Researcher: The target is bacterial nitrogen regulatory protein P-II: MKEVKAYLKKHKVDAVVFALSKITALTGLSVVEVKGFGRGRGKTAGARIGAFEERLFDAPSIKLEVVCRDELVEEIISTIVAHAHTGLRSDGKIYVSHVENAVRISTGERGEDAV

The starting nanobody, numbered sequentially along its chain, is: EVQLVESGGGLVQPGGSLTLSCAASGFTFGVILDAWYRQAPGKKRELVAGIMDTGHTDYMDSVKGRFTISRDNAKNSVYLQMNSLRAEDTAVYYCATWLREDSFIPPVWGQGTLVTVSS

Predicted structure:
Amino acid sequence: MKEVKAYLKKHKVDAVVFALSKITALTGLSVVEVKGFGRGRGKTAGARIGAFEERLFDAPSIKLEVVCRDELVEEIISTIVAHAHTGLRSDGKIYVSHVENAVRISTGERGEDAV
Amino acid sequence: EVQLVESGGGLVQPGGSLTLSCAASGFTFGVILDAWYRQAPGKKRELVAGIMDTGHTDYMDSVKGRFTISRDNAKNSVYLQMNSLRAEDTAVYYCATWLREDSFIPPVWGQGTLVTVSS
Repeated sequence: MKEVKAYLKKHKVDAVVFALSKITALTGLSVVEVKGFGRGRGKTAGARIGAFEERLFDAPSIKLEVVCRDELVEEIISTIVAHAHTGLRSDGKIYVSHVENAVRISTGERGEDAV
Repeated sequence: EVQLVESGGGLVQPGGSLTLSCAASGFTFGVILDAWYRQAPGKKRELVAGIMDTGHTDYMDSVKGRFTISRDNAKNSVYLQMNSLRAEDTAVYYCATWLREDSFIPPVWGQGTLVTVSS
């Protein structure tokens, strides 16, 4: 089992969620609004209050999470990349991590059956 | 406990129109994505139209310009207006909703409503 976490620009989220919803083998997803802060390289204005606020409005502000079977990971990544890409800086990032176990609280199902 | 009830399906001639309705109880629409899917006999279920919590809509290519999804928050209902219907639109239509917060729960599905487009 894998977890796919994607940090996306807000204006791309609708296209990404809609495209992911076409993958009918997905058992669920979540979308959370987040505030990110990054340290720029060189002379970035990340430490200035005004520039910090402007970067927040242009930076990825949505975290999308999917837990899935290993065989879906590349389809999910490709779908997110295809619909989140602008070609500009700060398009976001995708992290993939191993999920050791899952438990469905309502039934007590474990592992991939809980996903 | 979410329950979704579709209505408005039926038999219609090519070029005709239908409005599908989906009423929710136990939850409110507009959390992440509310959507209509369809499944024709012997085919995979496919996404037809979706409406996001933000109000943004999207459609499969073959229905763009003919179908319109909408949400009425006061009635806690989602609609699919289907115009210029074609034989290939014949399917069972399912309403579905995706929960927003920390949910890895599958989309909640209705039982479906049959649309038949026949000349």

Modeller: Structures and outcomes alike come from computational predictions, not from measurements.

Researcher: Is changing the binder's I to V at position 32 and D to F at position 58 favourable for binding?

Modeller: No, it is predicted to be unfavourable. In the parent, I32 in CDR1 rests against target L29, and D58 in CDR2 against target F18. The variant has no reliable pose, so neither substitution can be singled out.

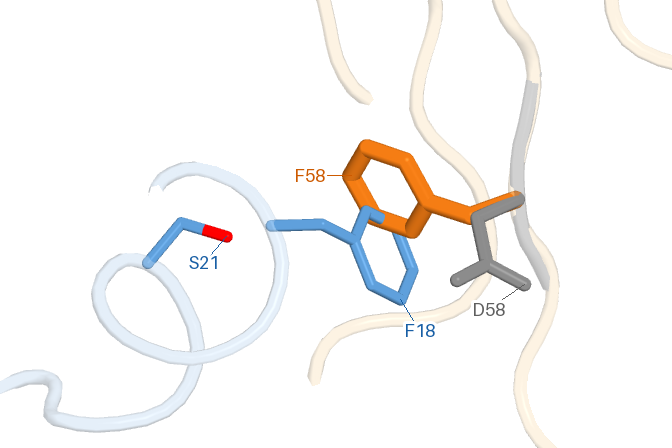
D to F at position 58 on the parent's pose near target F18 and S21, with the old side chain gray, the new one orange and target residues blue. Throughout, dashed lines are the polar contacts of just the one model drawn; a bond that most other predictions lack is treated as absent in the text.

Researcher: Is the target held more firmly with G to A at position 50, W to A at 98 and P to A at 106?

Modeller: No, less firmly in the prediction. In the parent's CDR3, W98 covers target S21, G28 and L29, and P106 meets T27, while G50 in CDR2 grazes target F18. Removing the rings plausibly costs packing, but the variant cannot be placed with confidence.

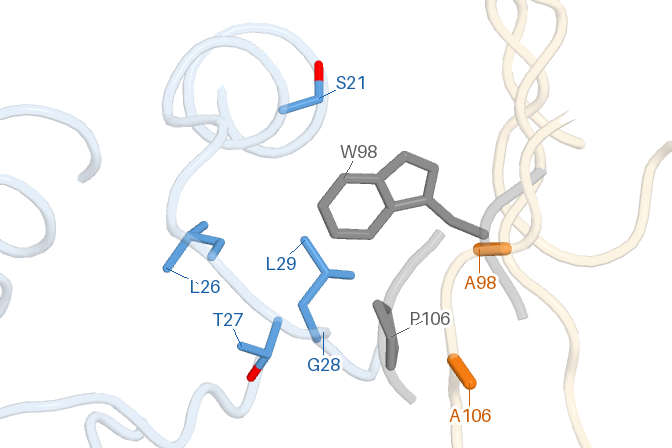
W to A at position 98 and P to A at 106, on the parent's pose near target S21, T27 and L29.

Researcher: Is binding better with G to A at position 50 and D to N at 58?

Modeller: It is predicted to be worse. Both positions face target F18; one gains a methyl group and the other loses its charge. Without a dependable pose, the cause stays open.

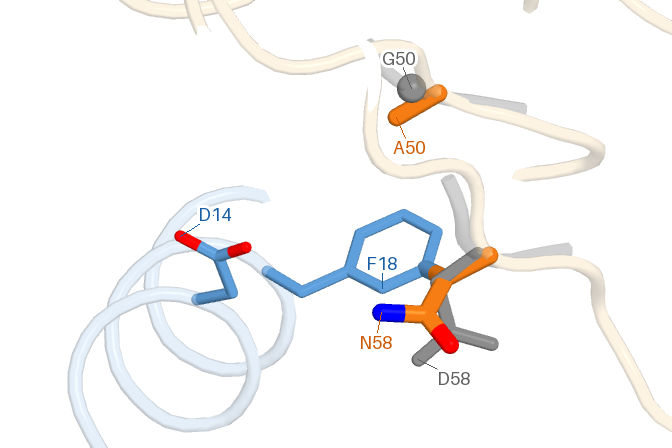
D to N at position 58 and G to A at 50, near target D14 and F18.

Researcher: How does W to Y at position 98 alone compare with the parent?

Modeller: It is modelled to bind more weakly. The smaller ring may cover target S21, G28 and L29 less well in this parent, though no trustworthy pose confirms that.

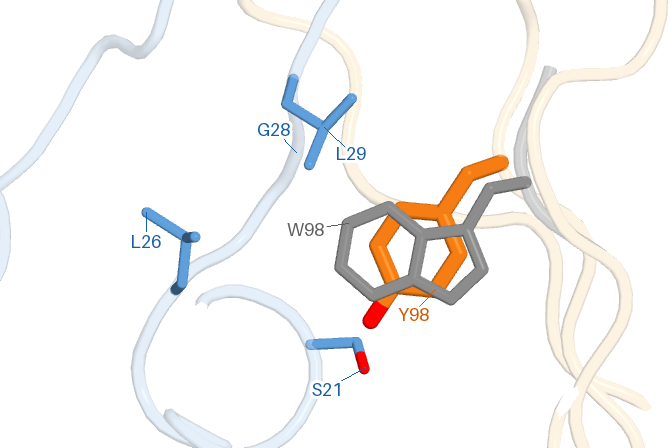
W to Y at position 98, near target S21, L26, G28 and L29.

Researcher: What does P to H at position 106 do to affinity?

Modeller: It raises predicted affinity, and this variant becomes the parent. Proline lies against target T27, whereas histidine only brushes T27 and G28. The pose shifts: binder R100 and S103 hydrogen-bond to the backbone of target V31, while some packing on target V17 and L29 disappears. Removing proline's backbone constraint may let CDR3 settle differently.

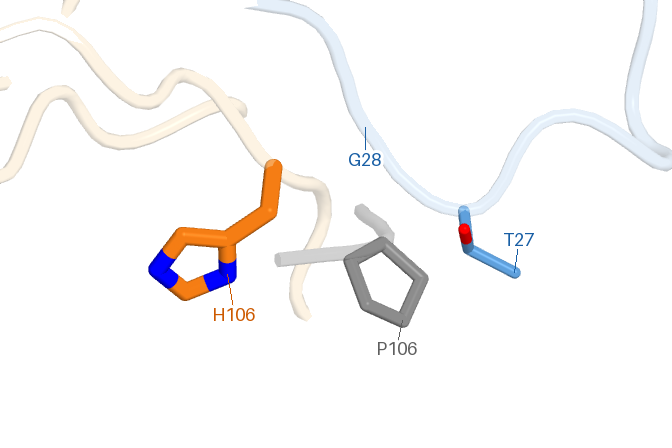
P to H at position 106 near target T27 and G28, with the old binder laid onto the new pose.

Researcher: Are D to S at position 58 and I to Y at 105 favourable together?

Modeller: Yes, the prediction is favourable, and both carry forward. S58 still meets target F18. Y105 in CDR3 keeps isoleucine's backbone hydrogen bond and packing with target L29, but leaves V31. Binder T54 and H56 gain hydrogen bonds to target D14, perhaps outweighing the bonds lost at V31. The two contributions cannot be separated.

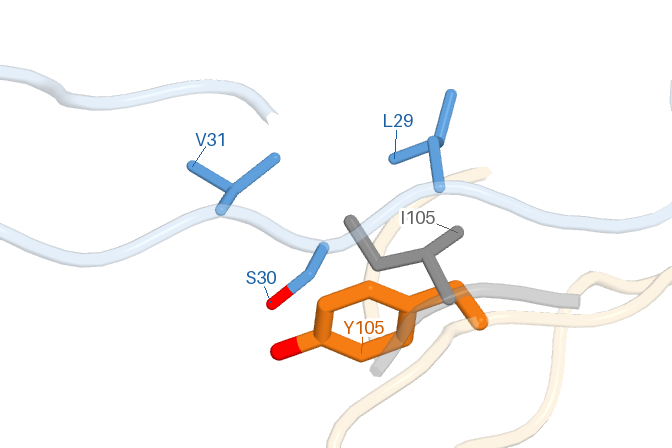
I to Y at position 105, near target L29, S30 and V31.

Researcher: Does Y to Q at position 105 leave the target bound more firmly?

Modeller: No, far less firmly in the model. Glutamine hydrogen-bonds to target R104 in a shifted pose, giving up the backbone pairing and packing with target L29. Binder F104 also leaves L29. The tyrosine may help keep CDR3 aligned with that strand.

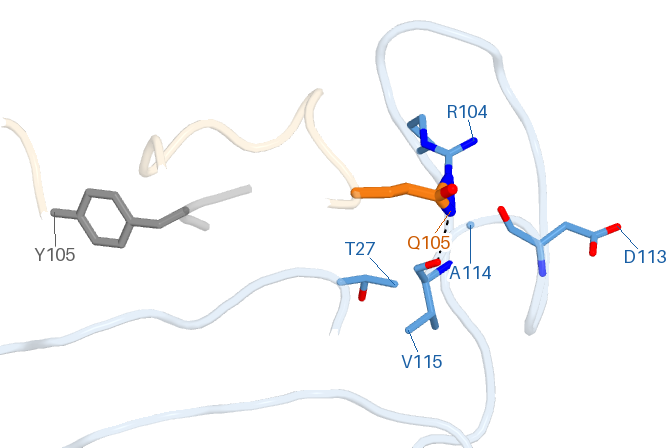
Y to Q at position 105 near target T27, R104 and V115, with the old binder laid onto the new pose.

Researcher: Is binding better after S to R at position 58, W to F at 98 and Y to H at 105?

Modeller: It is predicted to be much worse. R58 reaches target A15 as well as F18, and H105 preserves the backbone pairing with L29 but not the packing. F98 retains only target L29, losing S21, L26 and G28. Thinner coverage of this patch could explain the drop.

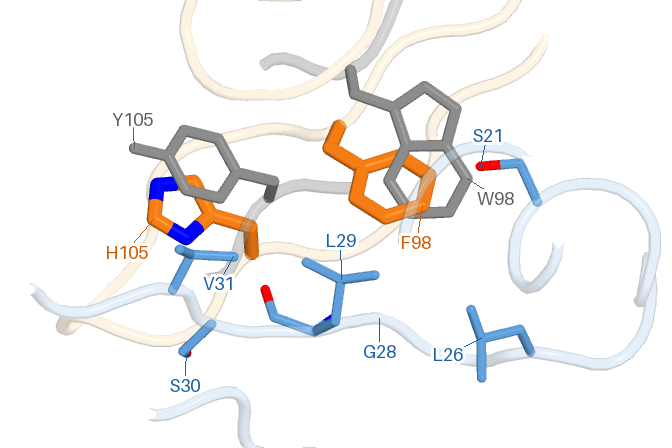
Y to H at position 105 and W to F at 98, near target S21, L26, G28 and L29.

Researcher: Describe the variant with T to V at position 54, S to M at 58 and F to M at 104.

Modeller: Its computed binding is far weaker than the parent's. V54 in CDR2 lacks the hydroxyl that bonds to target D14. M58 keeps contact with target F18, and M104 adds G28 to L29 and S30, but binder S103 loses its bond to S30. The missing hydrogen bonds may matter more than the added packing.

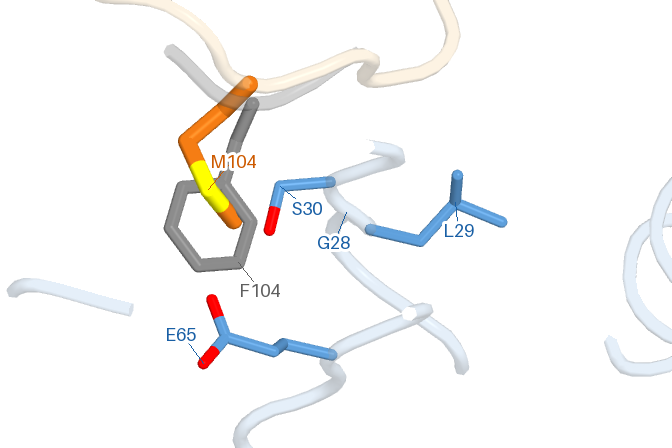
F to M at position 104, near target G28, L29, S30 and E65.

Researcher: What happens to affinity with S to D at position 58, W to Y at 98 and F to Y at 104?

Modeller: Predicted affinity rises, and all three enter the parent. Where F104 lies against target L29 and S30, Y104 covers T27, G28 and L29, hydrogen-bonding to T27 and the backbones of G28 and V67. Y98 trades some packing for a hydrogen bond to target S21, and D58 stays against F18. The new hydroxyls plausibly suit these polar groups. Since Y98 alone does worse in the starting design, either context matters or its companions compensate.

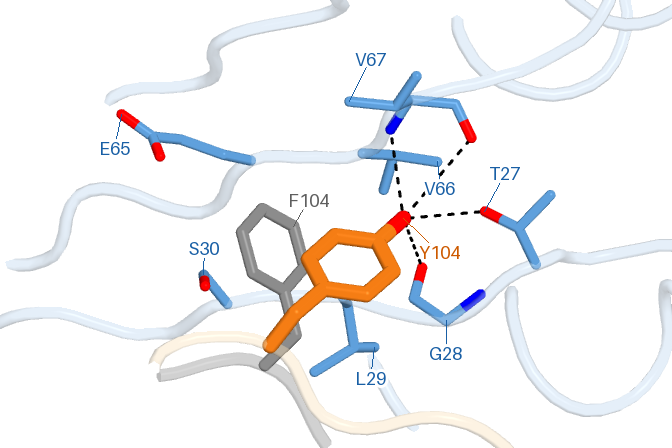
F to Y at position 104, near target T27, G28, L29 and V67.

Researcher: Is Y to M at position 104 with H to L at 106 a favourable change?

Modeller: No, it is predicted to be strongly unfavourable. M104 still touches target G28 and L29 but makes none of tyrosine's hydrogen bonds, a likely cost. L106, like histidine, only skims target T27 and G28. The salt bridge from binder E101 to target R104 also goes.

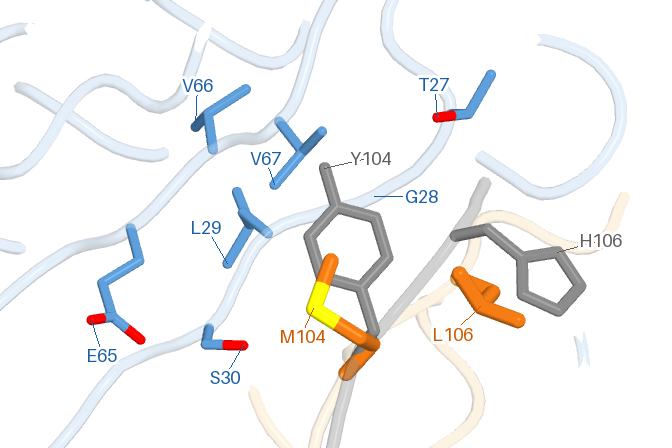
Y to M at position 104 and H to L at 106, near target T27, G28, L29 and V67.

Researcher: Do Y to K at position 104 and Y to R at 105 give a firmer hold?

Modeller: No, the expected hold is far weaker. Flexible, positively charged chains replace the rings along target T27 to L29. They may fit this uncharged stretch poorly, but no credible pose emerges to show it.

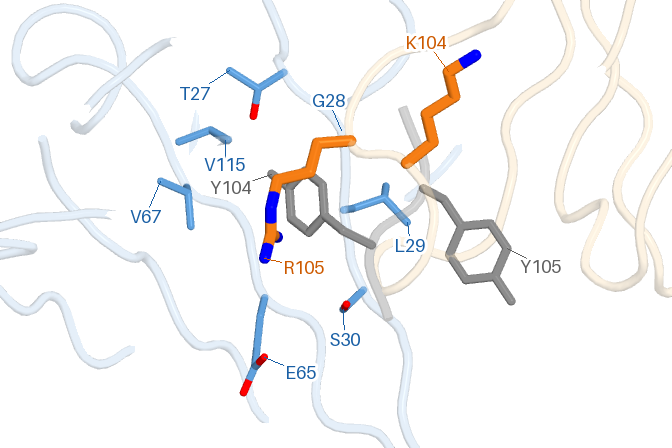
Y to K at position 104 and Y to R at 105, on the parent's pose near target T27, L29 and V67.

Researcher: Is binding better with I to N at position 32 and G to E at 50?

Modeller: It is much worse, by prediction. The parent's I32 meets target L29, and G50 sits just beside target F18. Polar groups may be unwelcome at these hydrophobic spots, and glutamate may lack room, although the variant's placement is uncertain.

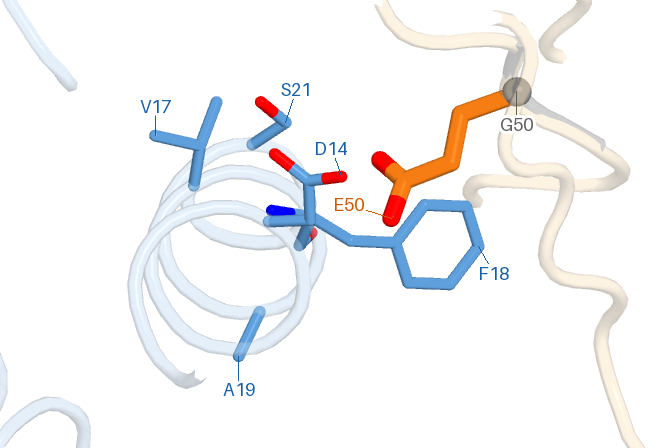
G to E at position 50, on the parent's pose near target V17, F18 and S21.

Researcher: How does the variant with F to S at position 29, Y to W at 98 and Y to F at 104 bind?

Modeller: Far more weakly than the parent, in the model. Binder position 29, in CDR1, makes no stable contact either way. W98 touches target S21 and L29 without the hydrogen bond, and F104 keeps only L29. That suggests the hydroxyls matter, though an indirect effect from CDR1 remains possible.

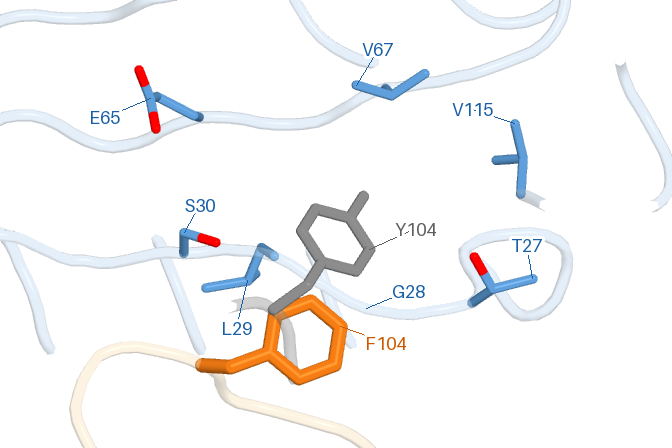
Y to F at position 104, near target T27, G28, L29 and V67.

Researcher: What does Y to M at position 59 do to affinity?

Modeller: Nothing meaningful; predicted affinity holds steady, and the parent keeps Y59. Either side chain at this CDR2 position scarcely reaches target F18, so there is probably little to gain or lose.

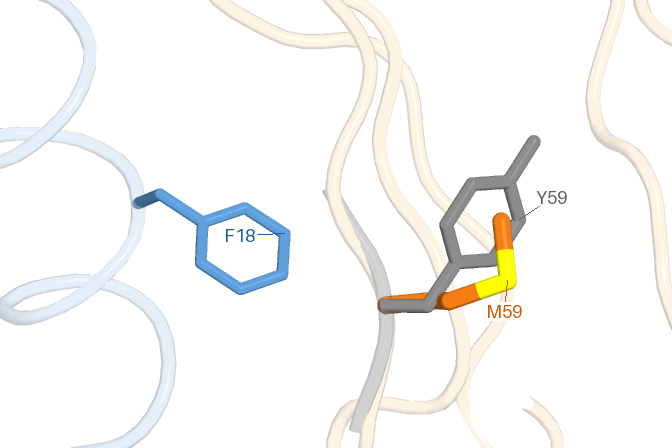
Y to M at position 59, near target F18.

Researcher: Are Y to H at position 104 and H to Q at 106 favourable?

Modeller: No, they are computed to be very unfavourable. H104 bonds to target S30 instead of T27, G28 and V67, perhaps because it lacks tyrosine's reach. Q106 remains marginal at target T27 and G28, and binder L47 loses its packing against target F18 and S21.

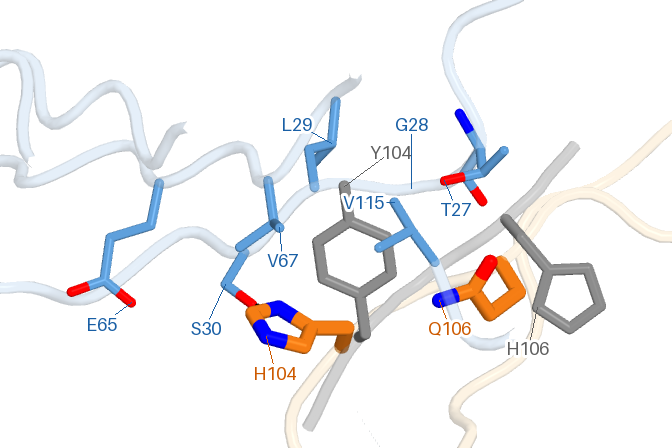
Y to H at position 104 and H to Q at 106, near target T27, G28, S30 and V67.

Researcher: Is the target bound more firmly with M to R at position 52, S to N at 103 and P to L at 107?

Modeller: No, much less firmly in the prediction. R52 in CDR2 keeps methionine's contacts with target D14 and V17 and adds a salt bridge to D14. In CDR3, N103 retains the backbone bond to target S30, and L107 gains one to T27, which proline only grazes. Binder Y104, however, loses its hold on T27. With so many gains, the contacts do not readily explain the large drop.

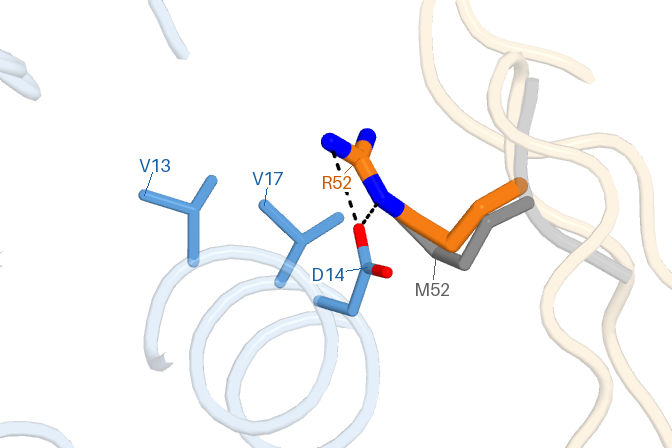
M to R at position 52, near target V13, D14 and V17.

Researcher: Is binding better after E to R at position 101 and Y to F at 104?

Modeller: No, modelled binding is worse. R101 in CDR3 turns a salt bridge with target R104 into a meeting of like charges. F104 lies against target L29, S30 and E65 without tyrosine's hydrogen bonds. Either substitution could be responsible.

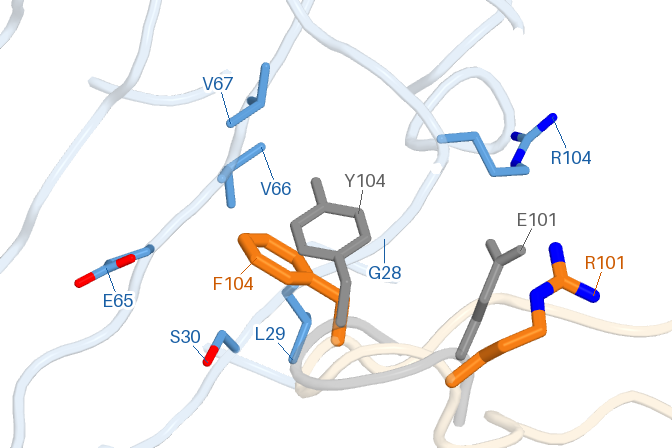
Y to F at position 104 and E to R at 101, near target L29, S30, E65 and R104.

Researcher: Describe the variant with M to H at position 52, D to R at 58 and Y to L at 104.

Modeller: It is predicted to bind far more weakly than the parent. The CDR2 substitutions alter residues facing target D14, V17 and F18, and leucine cannot supply tyrosine's side-chain hydrogen bonds. Both regions may suffer, but the pose is too uncertain to tell.

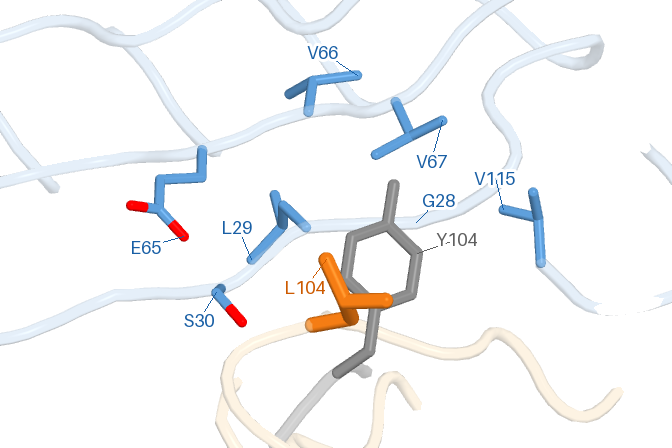
Y to L at position 104, on the parent's pose near target G28, L29, S30 and V67.

Researcher: Which design ranks best overall?

Modeller: The one that differs from the start by W to Y at position 98, F to Y at 104, I to Y at 105 and P to H at 106. Its predicted binding is far better than the starting design's, with moderate confidence in the interface. Its sequence is: EVQLVESGGGLVQPGGSLTLSCAASGFTFGVILDAWYRQAPGKKRELVAGIMDTGHTDYMDSVKGRFTISRDNAKNSVYLQMNSLRAEDTAVYYCATYLREDSYYHPVWGQGTLVTVSS

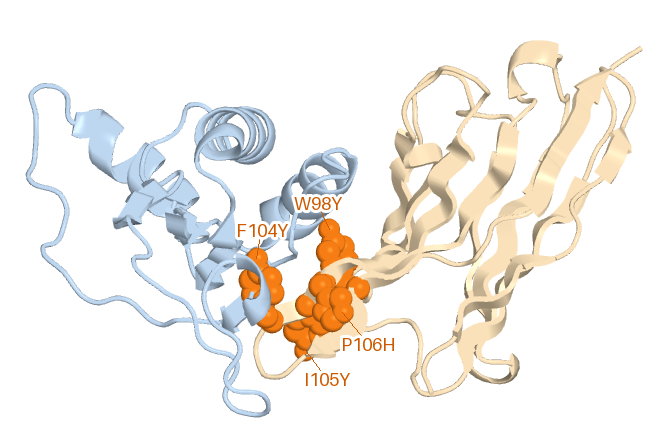
The final complex, with the target pale blue, the binder pale orange and side chains that differ from the start as orange spheres.

Researcher: What does this target want from a binder?

Modeller: The predictions favour a CDR3 lying along target T27 to S30. They prefer tyrosine at binder position 104, combining ring packing with hydrogen bonds, although no variant changes it alone. They also favour Y105, whose backbone pairs with target L29, histidine over proline at 106, a large aromatic at 98 reaching target S21, and probably an acid at 101 opposite target R104.

Against the target's helix, the favoured design uses hydrophobic L33, L47 and M52 to cover target V17 and F18, with D58 also against F18, and polar T54 and H56 to bond to target D14. Binder position 59 tolerates methionine.

The predictions disfavour glutamine at binder position 105. On the less direct evidence of combined substitutions, they also argue against removing the hydroxyl at 54 or 104, enlarging G50, making position 32 polar, or bringing arginine or lysine into the contact positions tried.